Student: How can a nanobody grip a surface that mixes charged, polar and greasy groups, when burying a polar group means stripping away its water? Our target is a calcineurin-like phosphoesterase domain-containing protein from Roseobacteraceae.

Target: MKTWLIGCAHFGHWGIYKFTRDNGERLRPYADNPEDGDAYLMQRWQETIAPDDKVYVMGDVCISKKSLQLLEGLNGRLTLIKGNHDRFKLRDYLPYFDDILAEKEVAGCILSHRPIHPGSLPRHCFGNIHAHTHDRFVMMETAHGSVRDPRYFNTCVEVCDFRPVLLQTATNELARLNPKPPEKD

Starting nanobody: QVQLVESGGGLVQAGGSLRLSCAASESFSSIAAMGWFRQAPGPEREFVATITWRLDLTYYRNSVKGRFTISRDNAKNTVYLQMNNMKPEDTAVYYCAAIARSHLGSSNRYAYWGQGTQVTVSS

This is the structural model for those sequences.
């Protein structure tokens, strides 16, 4: 059994196929509409996730209520980390998800849909596994300019090769980049 | 309680064809999806194909695309797997599995599994 992360699938969303990155390339270059685009993402889901695997769905999963039906055949046990576009009534999600959470602490990291403000990151966590920002990253200012903040791992499909990411990959990277100081005896 | 019964397994020469069937022991309007999984010697069952009931969406493992076709008969709560151009690496025990709509949110979505049928592809 493996545990996976997938952020901002946006099933049933027409507009996302018109959005572009800062360099002018399309945000979702593989399709022009949700019928084709949803099928593309769902195929990559089914190829990656085994039927008994666990999946943290990092929010903004279905933009139209009808698109919830797409979840019916997907592999894995699904837990929703609720996002700002997951705005149907909770009863509409409950048939599809084992659990629905705002946040989750796992393996020394905190999972949330939006990046948590740096001042609110739990001190005991290595960092924050998040979605929401699509192709953009949380930045921090240094004496040498703006760089990616190493305390954040973006799970959006746009930066994860349009496929699920192993939880252990994300937690290992955050732990490597943000080691905790040794505890005093 | 729903039981799944597979049939159609057996021995086939490389390049040959087999058709597997999987029937639910009772009809219920609550099927969300059915699929085929296989296990060769080793610890892991691997995904082969899935079909959804409401939207008739099909998904295939990349290694079987173009060779295998999943289909269904809604009236009989039956799913089929047509396996063409078979290869020795297709040798496995094939399992049918189902997701009941009431189990979509459960910790074990594929709650119903058949007993398996052996498929052997000889060279």

Tutor: It has to replace that water with suitable partners. All structures and binding effects here are computed predictions, with none measured. Numbering runs sequentially along each chain, without an antibody scheme.

Student: In the first trial, does Y59R+I99F+G105R+S107N help or hurt?

Tutor: It hurts predicted binding badly, leaving no reliable pose. Originally, binder Tyr59 rests against target Met42 and Gln46, Gly105 hydrogen-bonds backbone to backbone with target Pro95 and Asp98, and Ser107 touches target Arg77. Larger side chains may disrupt this fit, but no single mutation can be blamed.

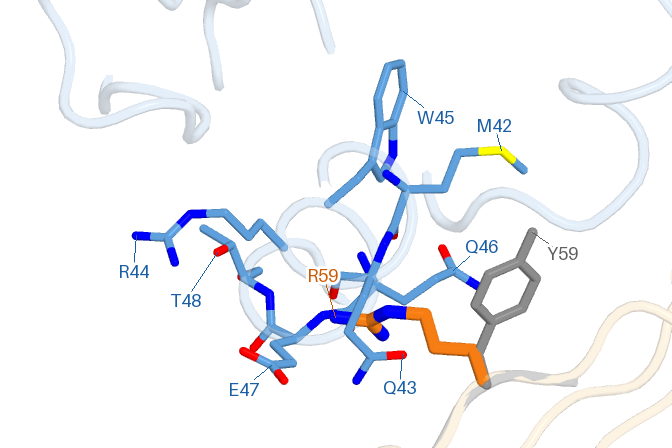
Y59R laid onto the earlier pose near target Met42 and Gln46, with the old side chain gray, the new one orange and target residues blue. In every panel, a dashed line is a polar contact in that particular model; the text follows the consensus of the predictions, so the two can differ.

Student: If we swap in A32P, does the binder hold on any differently?

Tutor: Yes, it is predicted to lose hold. This CDR1 position still touches target Glu72, but CDR3's Leu104 leaves target Glu72 and Tyr96. Rigid proline may disturb how the loops sit together.

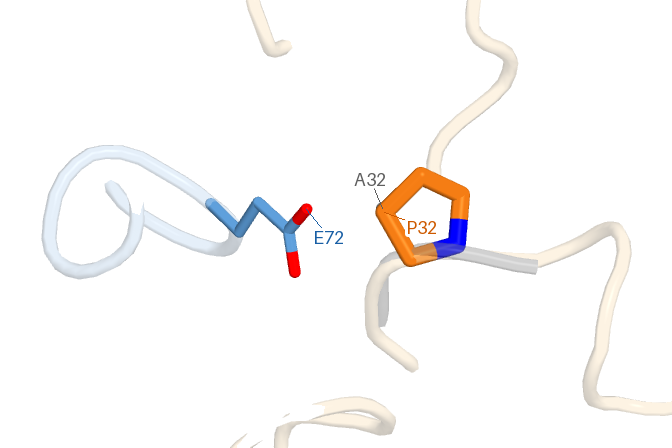
A32P beside target Glu72.

Student: Is the effect of A32F on affinity positive, negative or null?

Tutor: Strongly negative in the prediction, with no credible pose. Alanine's methyl group fits against target Glu72, where there is probably too little room for a ring.

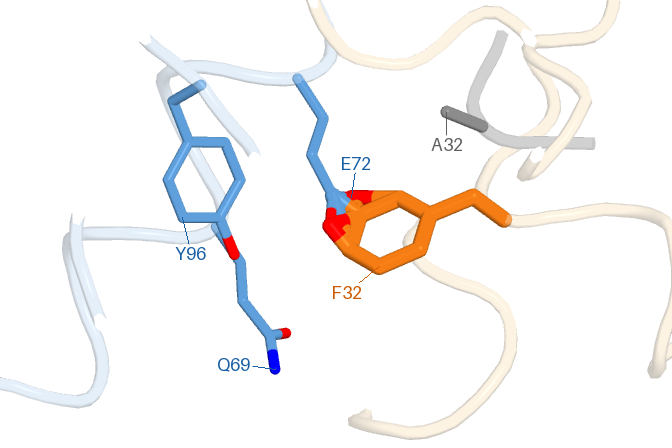
A32F with target Gln69, Glu72 and Tyr96.

Student: How would you rate H103R+G105S?

Tutor: It helps predicted binding and becomes the current lead. In CDR3, His103 has no lasting contact, whereas Arg103 forms a salt bridge with target Asp98. Ser105 gives up glycine's backbone bonds, while framework Glu44 pairs with target Lys2. The new charge pairs may outweigh the loss.

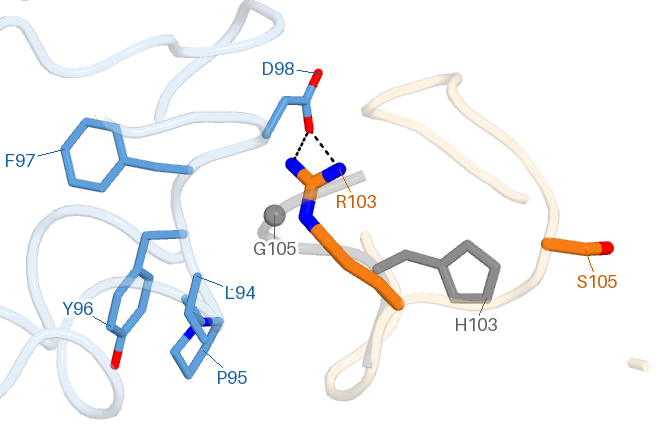
H103R+G105S near target Pro95, Tyr96 and Asp98.

Student: Would Y59F be a step backward?

Tutor: Yes, modelled binding worsens. Without its hydroxyl, this CDR2 ring keeps target Met42 but trades Ala39 for Gln46, and binder Phe47 loses target Glu47. These small changes don't clearly explain the decline.

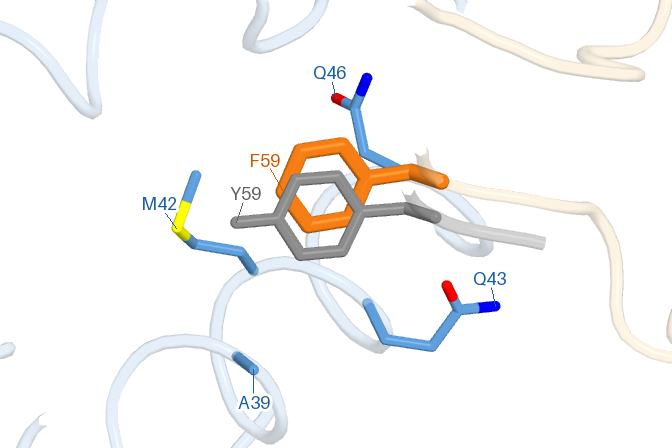
Y59F among target Ala39, Met42 and Gln46.

Student: Does S105G help or hurt?

Tutor: Neither, by prediction, so Ser105 stays. Neither residue makes a lasting target contact here, which suggests that Arg103 supplied the earlier gain.

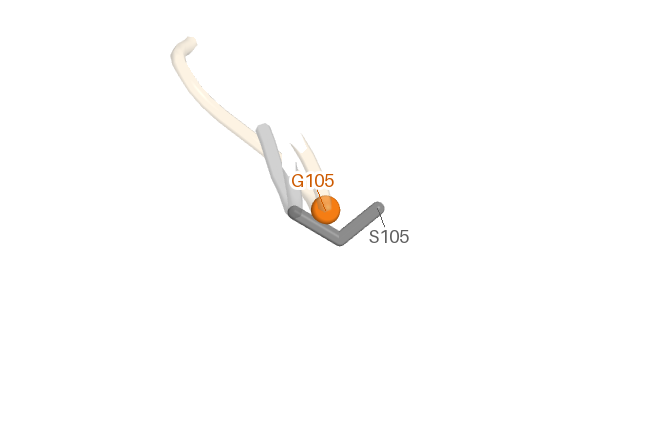
S105G, with no target residue close enough to draw.

Student: Does the T52S+L57N+Y59A+R109W variant hold on differently?

Tutor: Its predicted strength is about the same, but it sits elsewhere. In the current lead, CDR3's Arg109 donates hydrogen bonds to the backbone of target Leu71, Glu72 and Leu74. Trp109 instead lies against target Pro29, Tyr30, Tyr40 and Phe162, while Ser52 and Asn57 meet target Asp32. The tie therefore says little about the original site, and the lead stays.

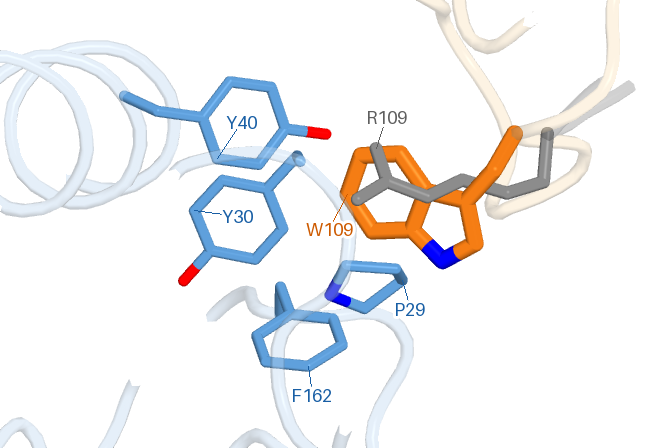
R109W by target Pro29, Tyr30, Tyr40 and Phe162, with the old binder laid onto the new pose.

Student: What is the effect of L55R+Y59L+R109I+Y110L on affinity?

Tutor: The computed effect is strongly negative, and the pose shifts. Arg55 gains a salt bridge to target Glu72, but Ile109 cannot reproduce arginine's side-chain hydrogen bonds and just touches target Arg77. Leu110 lacks tyrosine's contacts with target Pro51 and Asn75. Losing Arg109 is a plausible cause, though it isn't isolated.

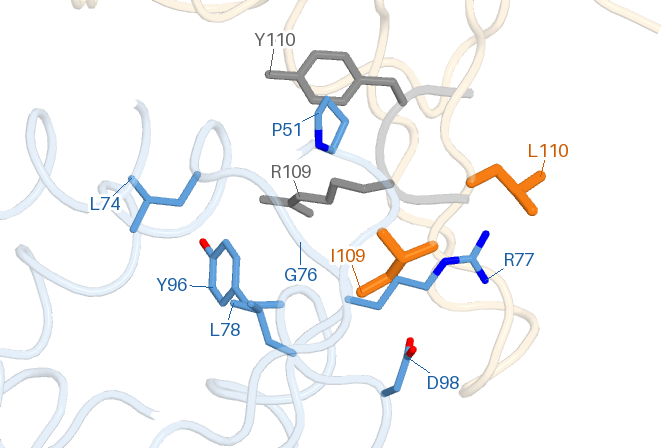
R109I+Y110L near target Pro51, Leu74 and Arg77.

Student: Rate A32N+R54K+R103W+R109D: helps, hurts or neutral?

Tutor: It hurts greatly in the model, again shifting the pose. Lys54 lacks Arg54's salt bridge to target Glu72, Trp103 exchanges the bridge to target Asp98 for contact with Leu94, and Asp109 finds no steady partner. Removing positive charge and adding an acid probably suits this acidic area poorly.

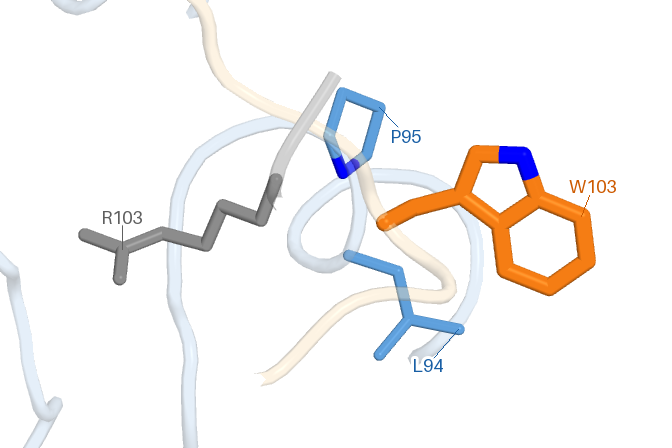
R103W near target Leu94 and Pro95, with the old binder laid onto the new pose.

Student: Would R54G+L57M+Y59F+R101L set the binder back?

Tutor: Yes, predicted binding worsens sharply. Met57 packs against target Met42 and Leu70, and Leu101 against target Tyr96, but the salt bridges from binder Arg54 and Arg101 to target Glu72 vanish. Greasy contacts apparently cannot compensate, although the mutations act together.

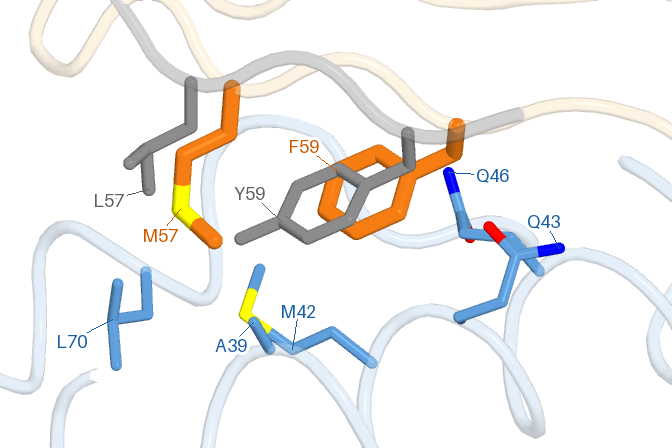
Y59F+L57M near target Met42, Gln46 and Leu70.

Student: Does Y59Q+R109E help or hurt?

Tutor: It is predicted to hurt severely, and no dependable pose emerges. Gln59 removes the ring from target Met42. Glu109 would offer negative charge to backbone carbonyls that need donors, a likely mismatch.

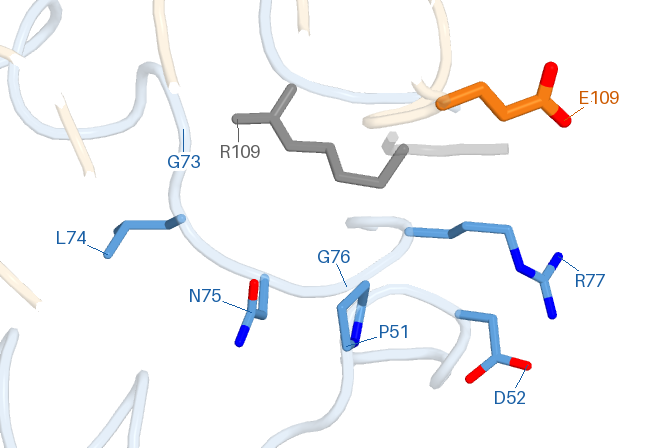
R109E near target Asp52, Leu74 and Asn75.

Student: With W53L+Y59F+R103T+S105G, does the grip change?

Tutor: Yes, the modelled grip improves, making this the current lead. Thr103 surrenders the salt bridge to target Asp98, but Gly105 regains its backbone bonds to target Pro95 and Asp98, and Leu104 returns to target Glu72 and Tyr96. Phe59 spans target Met42, Gln43 and Gln46, while position 53 still has no steady contact. Since Y59F alone hurt and S105G alone was neutral, the gain seems to need the other mutations or the combination.

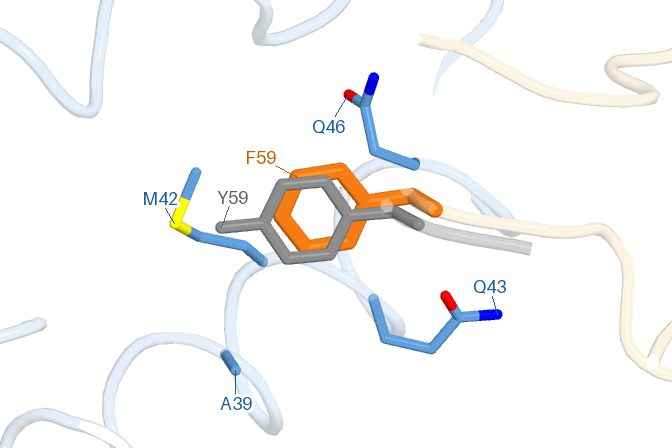
Y59F against target Met42, Gln43 and Gln46.

Student: Is Y110L positive, negative or null for affinity?

Tutor: Strongly positive in the prediction, so it joins the current lead. Tyr110 in CDR3 lies against target Pro51 and Asn75, whereas Leu110 only grazes target Arg77. The pose shifts, bringing binder Ala33 and Thr52 onto target Gly73, and Leu55 onto target Leu70. Removing the ring may let the nanobody seat better. The same mutation appeared in an earlier losing variant, but that one also lacked Arg109.

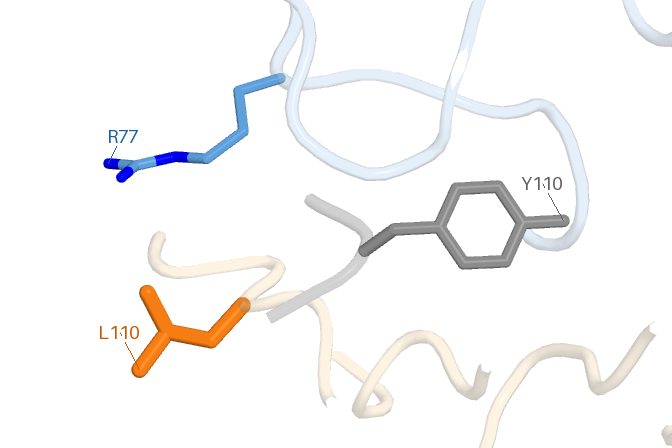
Y110L near target Arg77, with the old binder laid onto the new pose.

Student: How do you rate R54T+F59L+I99F+N108Y?

Tutor: It hurts computed binding heavily. Thr54 reduces the salt bridge with target Glu72 to a hydrogen bond, Leu59 retains only target Met42, and Phe99 loses isoleucine's close fit on target Pro51 and Asn75. The pose shifts and the packing on target Gly73 disappears, so several losses may add up.

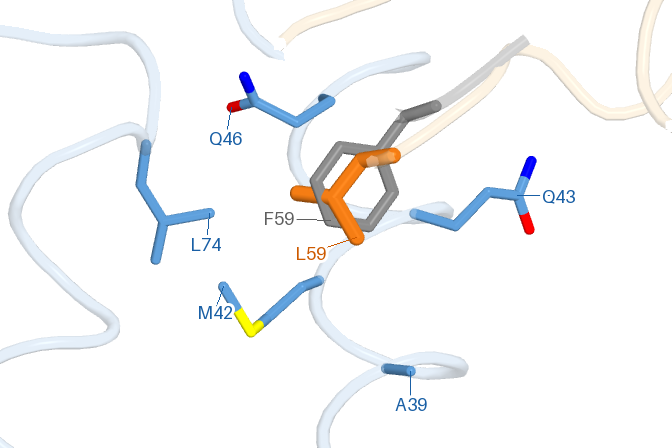
F59L near target Met42, Gln43 and Gln46.

Student: Would A32T be a step backward?

Tutor: No, predicted binding stands still, and Ala32 stays. Threonine keeps touching target Glu72 and adds a hydrogen bond to its backbone, but binder Ser102 loses target Pro95. A modest side chain seems to fit here without net benefit.

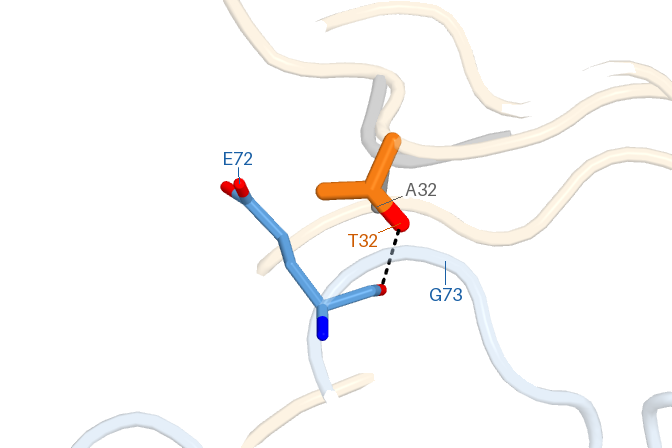
A32T beside target Glu72 and Gly73.

Student: Does S102N help or hurt?

Tutor: Neither, in the model, so Ser102 stays. This CDR3 position still rests on target Pro95, while its hydrogen bond moves from that residue's backbone to Leu94's, apparently an even exchange.

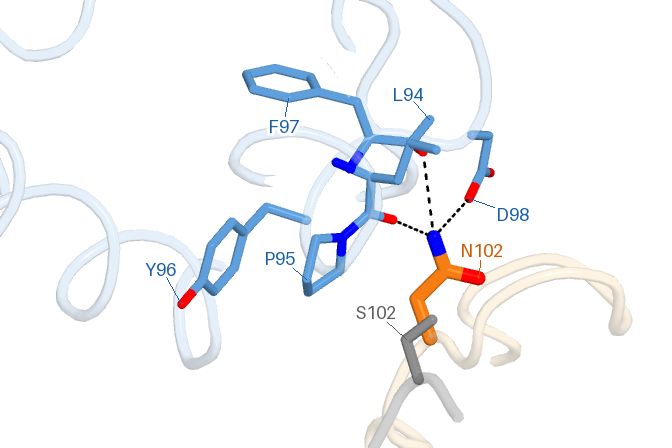
S102N near target Leu94 and Pro95.

Student: Which design is best overall?

Tutor: The one carrying W53L+Y59F+H103T+Y110L relative to the start. It is predicted to bind far better, with a confidently modelled interface.

Its sequence: QVQLVESGGGLVQAGGSLRLSCAASESFSSIAAMGWFRQAPGPEREFVATITLRLDLTFYRNSVKGRFTISRDNAKNTVYLQMNNMKPEDTAVYYCAAIARSTLGSSNRLAYWGQGTQVTVSS

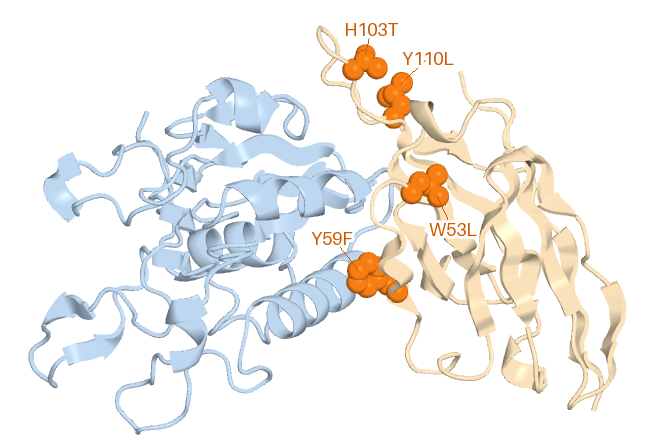
The final complex, with the target pale blue, the binder pale orange and side chains that differ from the start as orange spheres.

Student: So what does this target want from a binder?

Tutor: The predictions favor positive charge and hydrogen-bond donors around target Glu72: binder Arg54 and Arg101 for its carboxylate, and Arg109 for the backbone of target Leu71, Glu72 and Leu74. They also favor an aromatic ring at binder position 59, across target Met42 and Gln46. The evidence for these comes mostly from combined mutations.

Around that core, binder Ile99, Phe37 and Trp113 cover target Pro51, Glu44 pairs with target Lys2, and serine or asparagine at 102 reaches the target backbone near Pro95. In this design, the predictions prefer alanine or threonine at binder position 32 and leucine over tyrosine at 110. They argue against proline or a bulky ring at 32, an acid at 109, and trading away the arginines that face target Glu72.